Client: My target is Iron uptake protein A2, from bacteria: MANRIARALRLIPVAALGLVGFASAQQRVVNVLCSPDLAWCEALGPAFKQATGIDLRFVRLSSGEGLARLRAEASRPQFDVWFGGTGDPHLIAFNEGLTEFYKPKAWNDIREDLRKAVGETYIPLYTGAIGFVVNPQVLQRRNLPEPKRWTDLADPRYKGLIAMPDPNTSGTGYTILATLVQIYGEDQAFSLLAKIHRNIAQYTRSGSAPGQLAGRGDVAIAIQFAHDGVKFAMEGFPLKIYFPLEGVGYEIGGLSLIKGAPNREAAIRFIEWALTPEAQAIAAKAGSLQIQSNKKTPVPPNSPKLASITLIKYDFAKYGSTDVRNRIVGRWTKDIFPQPR

My starting design is a 92-residue minibinder: NEPLEEIKEIIEEIKKFLKERQNELEEDGGEDEELYFEVLKLRFEIFYLKEEFLQLEFEFEMGFNNNEEFQEKFQKFFEKLEKFVEKLEERF

In silico complex, binder last:
């Protein structure tokens, strides 16, 4: 098999590809800061072009990296729209005047609980819950139990077997910290985080990278949004999804109009299109199983079933504020991250 | 474009081959642990090679790059795929 594949690859005339190209005409464009998975980001452009004739260009950045980029470019914005990512950085960007609220025509079709949670700040795009993405092959070979609770992750037998996103670069990482603070209170949450820290193999830049590490066997347990782990399980990686019994936080994915957008008219057309059920269905086709914000969009059958999960009453207004985020992430950076692992 | 379609087919053959190796190793009760996790790592490698290819194909179809820029990006990708296939050939 491998030898046949190697022979087939050697026969491909790479030079022939160099003669095929497009003469790029001057076209209307929208520049998108895109924070969800790459496959979803890549699928937007062809569909938007077909619907509107407008070219879509994107840069993929995590929510935390996206916020940092918007701050750095505030005097001369390069992006028109921020698509996806955890809502806390979107709320911060709005409060800092980096983005502005635009009320879409589909506003009343957005799920009411999501609208009420964020108010007129950013536009809710999707929702999904935190979970454990677990590789049972790694655990079984080490004779370790599968975790059921947040407190199980403190067991020193998991040393070097846990990954989670870095709260400084990832909104998923911050959502995990804020979840634990809301379950236990800040002091007890940070006591638990210190114990979990001793078991962390890697803090990742992106929110879905821990599940990749678990899927290839570098760690046993990834803490992240569950829907990204389901994607890897559907690709046939040896992964199971667990929801901690103490409860889990959830995200509201953001959609924001950049203040000073260079292509404002195209940005508004993109926002209006992105909230249609047809456009939101692209997520599932690209393997992203978040529940979409427009209540007319069909829920994928493989999505995590939120009704079977103990969701905490997440205070998005409080934990989305700049002051609270800076204090919690700052405390983690000072008191947890430097400790030995 | 026929060369692009051939590359897609090769990538899918590699993905199928590695998935079958994973299944066989799981059925053997994980006796060769080192090979099992090596197969999983190879599966992630080809998964992301496919994503890189799809991005290049998209950029080509939409005209985001000039011919010279596309050729450089594609050549780098093709070298990665060749090295990956050489690794498979040595292992299997």
């Amino acid at each position: 098999m491998a030898n046949r594949i190697a022979r087939a690859l050697r026969l491909i005339p790479v030079a022939a590809l160099g003669l095929v190209g497009f003469a790029s005409a001057q076209q209307r464009v929208v520049n998108v800061l895109c924070s969800p998975d790459l496959a979803w980001c890549e699928a937007l452009g062809p569909a938007f072009k077909q619907a509107t004739g407008i070219d879509l260009r994107f840069v993929r950045l995590s929510s935390g990296e996206g916020l940092a980029r918007l701050r750095a470019e505030a005097s001369r914005p390069q992006f028109d729209v921020w698509f996806g990512g955890t809502g806390d950085p979107h709320l911060i960007a709005f409060n800092e005047g980096l983005t502005e609220f635009y009320k879409p025509k589909a506003w009343n079709d957005i799920r009411e609980d999501l609208r009420k949670a964020v108010g007129e700040t950013y536009i809710p795009l999707y929702t999904g819950a935190i979970g454990f993405v677990v590789n049972p092959q790694v655990l079984q070979r080490r004779n370790l139990p599968e975790p059921k609770r947040w407190t199980d992750l403190a067991d020193p037998r998991y040393k070097g077997l846990i990954a989670m996103p870095d709260p400084n670069t990832s909104g998923t990482g911050y959502t995990i910290l804020a979840t634990l603070v809301q379950i236990y209170g800040e002091d007890q949450a940070f006591s638990l985080l210190a114990k979990i820290h001793r078991n962390i193999a890697q803090y990742t830049r992106s929110g879905s990278a821990p599940g990749q590490l678990a899927g290839r066997g570098d760690v046993a347990i990834a803490i992240q949004f569950a829907h990204d782990g389901v994607k890897f399980a559907m690709e046939g990686f040896p992964l199971k999804i667990y929801f901690p019994l103490e409860g889990v936080g959830y995200e509201i994915g953001g959609l924001s109009l950049i203040k000073g957008a260079p292509n404002r008219e195209a940005a508004i057309r993109f926002i209006e299109w992105a909230l249609t059920p047809e456009a939101q269905a692209i997520a599932a086709k690209a393997g992203s199983l978040q529940i979409q914000s427009n209540k007319k969009t069909p829920v994928p059958p493989n999505s995590p079933k939120l009704a079977s999960i103990t969701l905490i009453k997440y205070d998005f207004a409080k934990y989305g504020s700049t002051d609270v985020r800076n204090r919690i992430v700052g405390r983690w950076t000072k008191d947890i991250f430097p400790q030995p692992r | 474009n026929e060369p692009l379609e051939e590359i897609k087919e090769i990538i899918e053959e590699i993905k199928k081959f590695l998935k079958e190796r994973q299944n066989e190793l799981e059925e053997d009760g994980g006796e060769d642990e080192e090979l099992y996790f090596e197969v999983l790592k190879l599966r992630f490698e080809i998964f992301y090679l496919k994503e890189e290819f799809l991005q290049l194909e998209f950029e080509f179809e939409m005209g985001f790059n000039n011919n010279e820029e596309f050729q450089e990006k594609f050549q780098k990708f093709f070298e990665k795929l060749e090295k990956f296939v050489e690794k498979l050939e040595e292992r299997f």

Where does it sit?

Consultant: The binder's first and third helices cradle the target's greasy N-terminal stretch, including I5, L9, I12 and L17. Its second helix lies across target Q212 to D218 and F232 to P238, and reaches target R141. Every structure and binding outcome here is computed, and none is measured.

Client: Binder K19, in the first helix, rests against target G236. Where does the K19N variant land relative to the running best, for now the starting design?

Consultant: Far below it in the predictions, with no reliable placement on the target. Lysine's length and shape may suit the reach to that loop, though so small a contact hardly explains so large a drop.

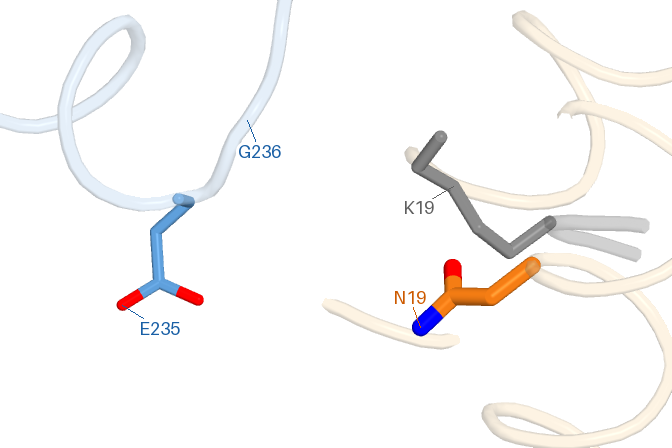
K19N beside target E235 and G236, with the old side chain gray, the new one orange and the target's residues blue. These views use one predicted model apiece and draw its polar contacts as dashes; the text counts only contacts that most of the models share.

Client: Next come E33Q, Y36Q and F37Y, in the second helix. E33 meets target R141, Y36 meets target Q137, and F37 lies against target V138, R141 and G217. Does the binder stick better?

Consultant: No, predicted binding is worse, and the pose is uncertain. Removing a negative charge near arginine, losing a ring or adding a hydroxyl to a snug contact could each contribute.

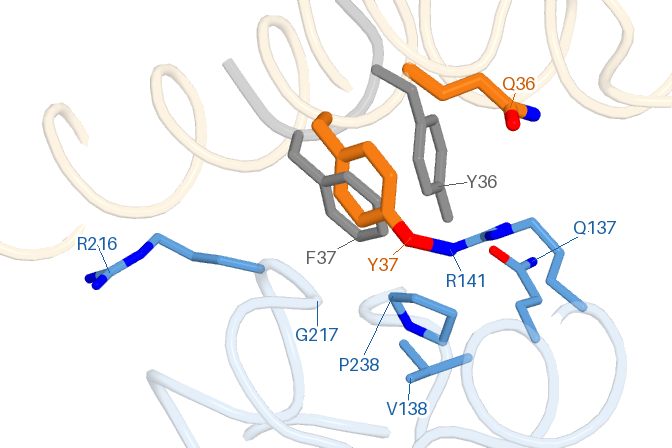
F37Y and Y36Q near target Q137, V138, R141 and G217.

Client: Take N1Y, K19D and L40I. N1 only grazes target L17 and V20, K19 contacts target G236, and L40, in the second helix, sits against target R216 and P238. Improvement or liability?

Consultant: A predicted liability. Y1 settles against target L17 and V20, and binder Y36 gains a hydrogen bond to target Q137. But D19 has no lasting contact, and I40 trades target R216 for F237. The changes around that loop may outweigh the gains.

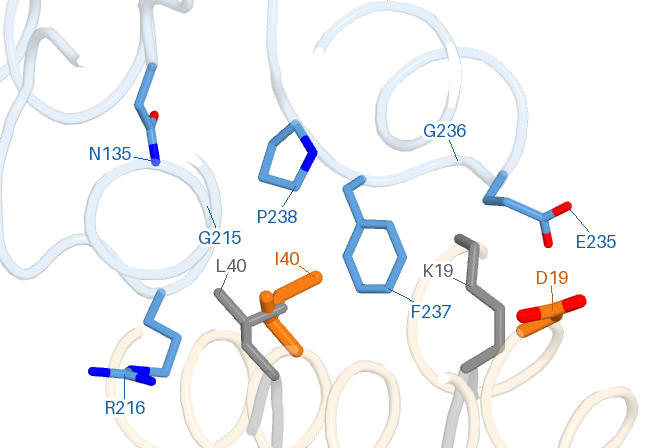
L40I and K19D beside target R216, G236, F237 and P238.

Client: What about L40F, E61D, F70Y and V85M? L40 contacts target R216 and P238, E61 skims target F22, and F70 has no regular partner. V85, in the third helix, nestles among target I5, A6 and L9. Is this an upgrade?

Consultant: No, it's a steep predicted downgrade, without a convincing bound arrangement. Larger side chains at 40 and 85 may disturb close fits, but neither is tested alone.

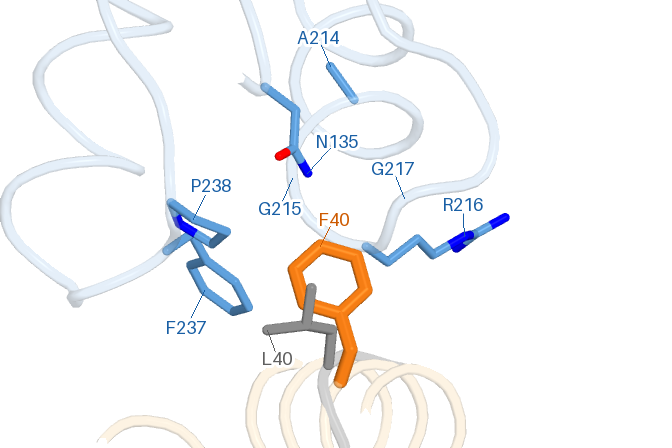
L40F near target R216, F237 and P238, with the variant laid onto the earlier design's pose.

Client: Consider E13Y, K19R and E51F. E13 brushes target I5, K19 meets target G236, and E51 lightly touches target L38 and K231. Is the variant expected to keep, gain or lose binding?

Consultant: It's likely to lose a great deal, and its placement is unresolved. Arginine keeps the charge at 19, so charge alone may not suffice there, although the new aromatic rings could equally be responsible.

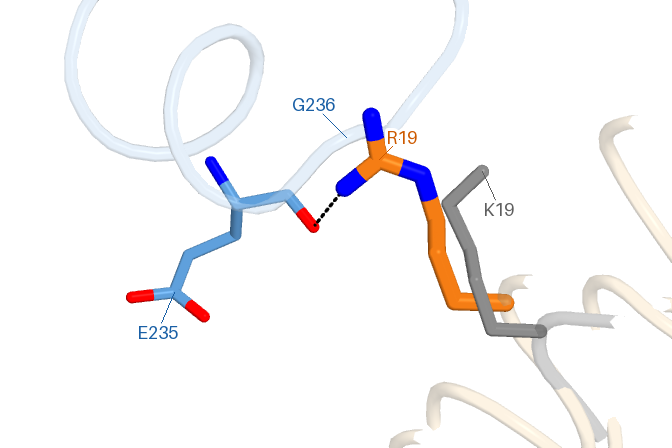
K19R beside target E235 and G236.

Client: Binder F58, late in the second helix, just grazes target E42. Where does F58Y land?

Consultant: Above the running best in the predictions, so it takes over. Binder Y58 lies against the target's own F58, a strand residue, and hydrogen-bonds to its backbone. Binder F70 also picks up target L17. The added hydroxyl probably anchors the ring to an available backbone group, and this substitution stands alone, so it earns the credit.

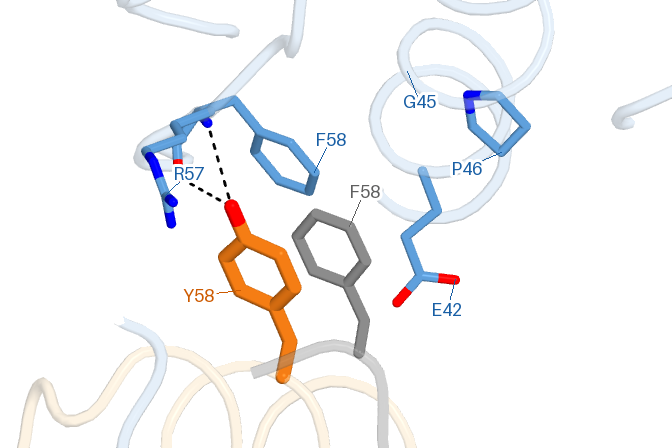
Binder F58Y near target E42, R57 and F58.

Client: Now Q22D, E61A, F78A and L81Y. Q22 hydrogen-bonds to the backbone of target G236, and E61 skims target G21 and F22. In the third helix, F78 covers target L9 and V14, and L81 meets target L9. Does the binder stick better?

Consultant: No, predicted binding is much worse. D22 loses the hydrogen bond, A78 gives up target V14, Y81 shifts to target I5, and A61 only brushes target V20. Binder P3 and L4 also release target L17. Aspartate lacks glutamine's reach and donor group, and the greasy cradle seems to loosen too.

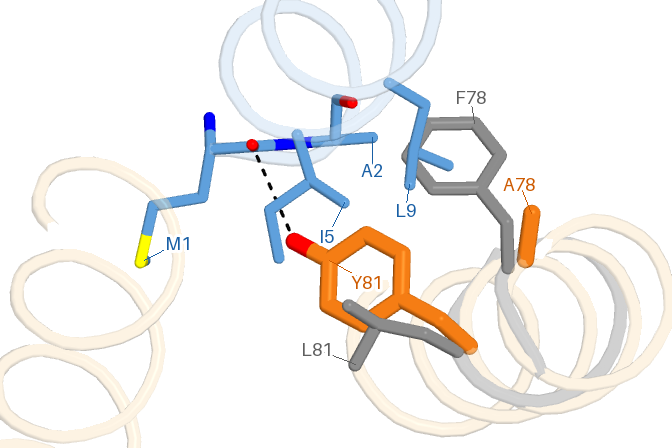
L81Y and F78A near target I5 and L9, with the old binder laid onto the new pose.

Client: Suppose we take E13M, F37I, L40W and L54F. E13 rests on target I5, F37 on target V138, R141 and G217, and L40 on target R216 and P238. L54 is at the fringe of target L38 and E42. Improvement or liability?

Consultant: A serious predicted liability, with no dependable pose. Isoleucine lacks the flat face of F37, and tryptophan may not fit a space that suits leucine. Added greasiness does not guarantee a fit.

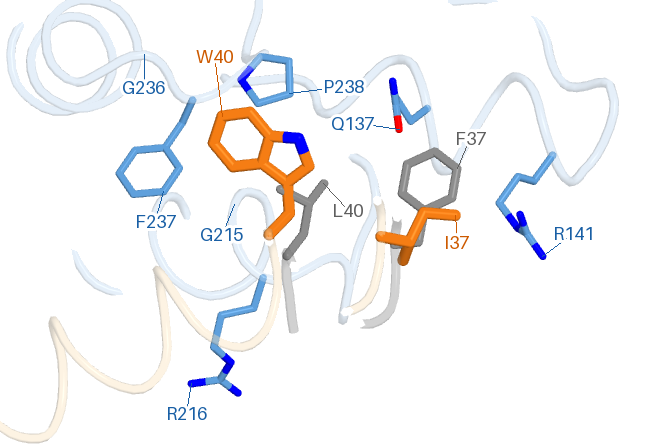
L40W and F37I near target R141, R216 and P238.

Client: How about F17L, E26Q, L81F and F92M? F17 contacts target M1, and L81 contacts target L9. E26 grazes target Q137 and P238, and F92 grazes target A2. An upgrade?

Consultant: No, a large downgrade is predicted. F81 keeps target L9 and Q26 still skims target Q137, but binder L17 and M92 find no stable partner. Elsewhere, binder I10 trades target L9 for I5, and K19 leaves target G236. The first helix may be shifting, though I can't single out a cause.

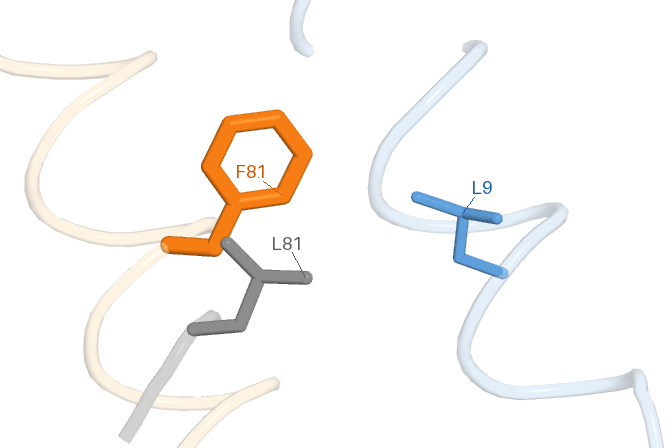
L81F beside target L9.

Client: Next are K19N, F37Y, F47R and V85T. K19 meets target G236, and F37 meets target V138, R141 and G217. F47 lies on target F232 and E235, and V85 on target I5, A6 and L9. Keep, gain or lose?

Consultant: A heavy loss is expected, and no clear pose emerges. K19N was damaging by itself, so this says little about the others, though each adds polarity to a hydrophobic side chain.

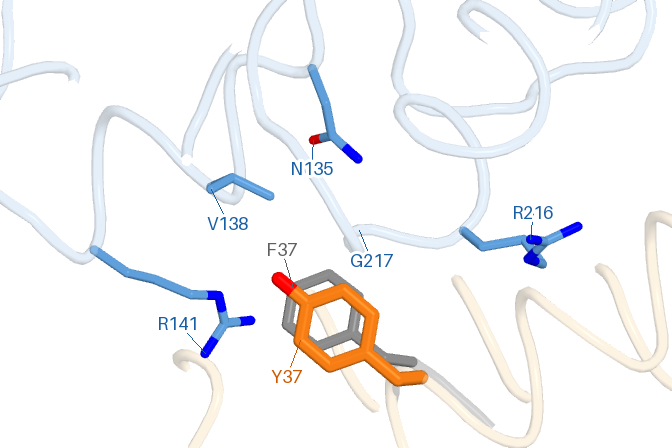
F37Y near target V138, R141 and G217, with the variant laid onto the earlier design's pose.

Client: Then Y36K, R43M, E51D and E61K. Y36 contacts target Q137, while R43 hydrogen-bonds to the backbone of target E235 and leans on target F237. E51 brushes target L38, and E61 brushes target G21 and F22. Where does this land?

Consultant: Far below the running best, with the predicted placement in doubt. Methionine cannot replace arginine's hydrogen bond, and K36 would bring positive charge near target R141. Either might matter.

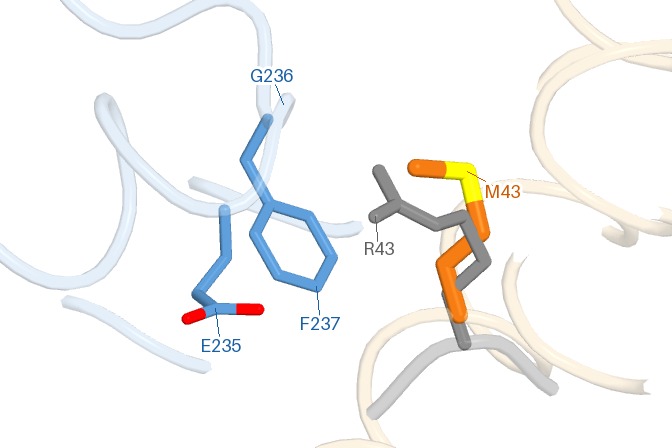
R43M beside target E235, G236 and F237.

Client: Take P3E, E6D and F44Y. P3 touches target L17, and E6 touches target I12. F44, midway along the second helix, sits among target Q212, G215, R216, F232 and F237. Does the binder stick better?

Consultant: No, predicted binding weakens. E3 and D6 hold no consistent contact. Y44 hydrogen-bonds to target Q212 but leaves target G215 and F232, and binder Y58 loses its backbone hydrogen bond. The new bond apparently doesn't repay those losses.

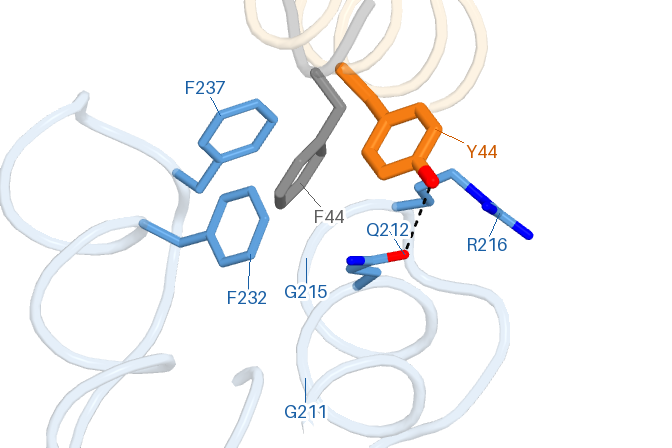
F44Y among target Q212, G215, R216, F232 and F237.

Client: And F44M, F60K and N67Q? F44 occupies that same pocket, F60 contacts target G18 and V20, and N67, in the third helix, contacts target L19. Improvement or liability?

Consultant: A predicted improvement, and the new running best. M44 retains target Q212, G215, F232 and F237 but not R216. K60 keeps target V20, Q67 only skims target L19, and binder F70 releases target L17. Flexible, nonpolar methionine may fit the pocket more comfortably, but contacts mostly shrink, so they don't explain the gain.

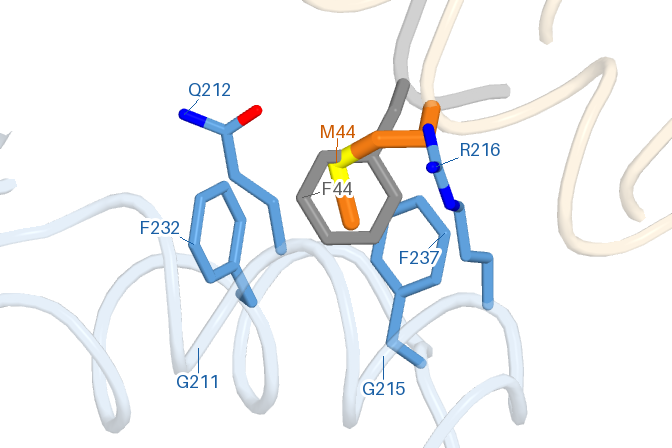
F44M among target Q212, G215, F232 and F237.

Client: Now I7V, I10V, L54R and Q55Y. In the first helix, I7 meets target I12, and I10 meets target A8, L9 and I12. In the second, L54 grazes target L38 and Q55 rests against it. An upgrade?

Consultant: Yes, a predicted upgrade, and all four are carried forward. V7 keeps target I12, and V10 keeps target A8 and L9. R54 forms a salt bridge with target E42. Y55 spreads over target L38, F58 and R60, hydrogen-bonding to the backbone of R60, although binder E13 loses a salt bridge with target R4. The new charge pair and anchored ring plausibly drive the gain, but neither is isolated.

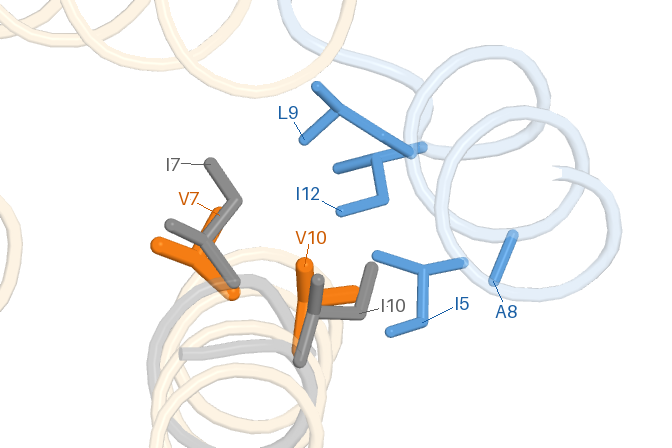
I10V and I7V near target A8, L9 and I12.

Client: Consider E6I, F37E and Y48H. E6 touches target I12, and F37 lies against target V138, R141 and G217. Y48 hydrogen-bonds to target Q212 and contacts target F232. Keep, gain or lose?

Consultant: It's likely to lose substantially. I6 has no lasting partner, E37 only skims target R216 and G217, and H48 keeps the hydrogen bond but loses target F232. Binder G30's backbone bond to target R141 also disappears. Despite the nearby arginines, glutamate forms no salt bridge, suggesting that position 37 needs a ring's surface more than a charge.

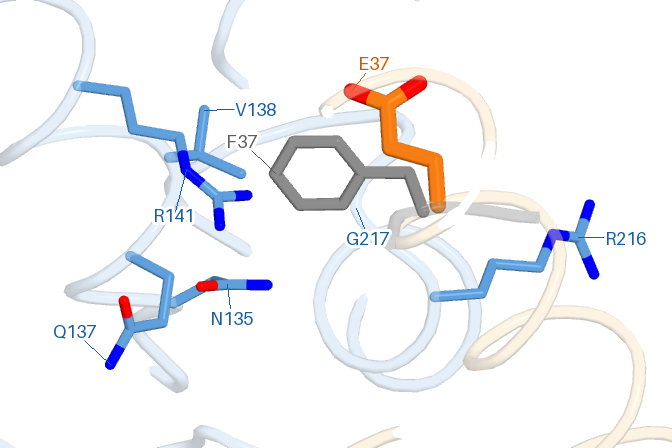
F37E near target V138, R141, R216 and G217.

Client: Which design is best overall?

Consultant: The one carrying I7V, I10V, F44M, L54R, Q55Y, F58Y, F60K and N67Q. It is predicted to bind far better than the start, with a confidently modelled interface. Its sequence is: NEPLEEVKEVIEEIKKFLKERQNELEEDGGEDEELYFEVLKLRMEIFYLKEEFRYLEYEKEMGFNNQEEFQEKFQKFFEKLEKFVEKLEERF

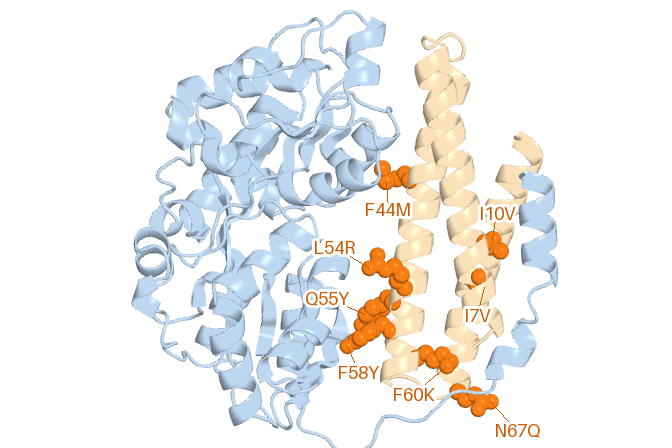
The whole final complex, with the target pale blue, the binder pale orange and side chains that differ from the start as orange spheres.

Client: What does this target want from a binder?

Consultant: The predictions favor a hydrophobic cradle for its N-terminal stretch, built from binder V7, V10, F17, F74, F78, L81 and V85. Along the second helix, they favor F37 against target V138 and R141, leucine at 40, nonpolar methionine at 44, and rings at 47 and 48 against target F232. Binder K19 touches the target loop around G236, while Q22 and R43 hydrogen-bond to its backbone. Further along, they favor R54 opposite target E42, and tyrosines at 55 and 58 bonding to the target strand's backbone.

They disfavor replacing K19 or F37, adding bulk at 40 or 81, and removing the hydrogen-bond donors at 22 and 43. Only K19N and F58Y are tested alone, so the rest is inferred from modelled contacts and grouped substitutions.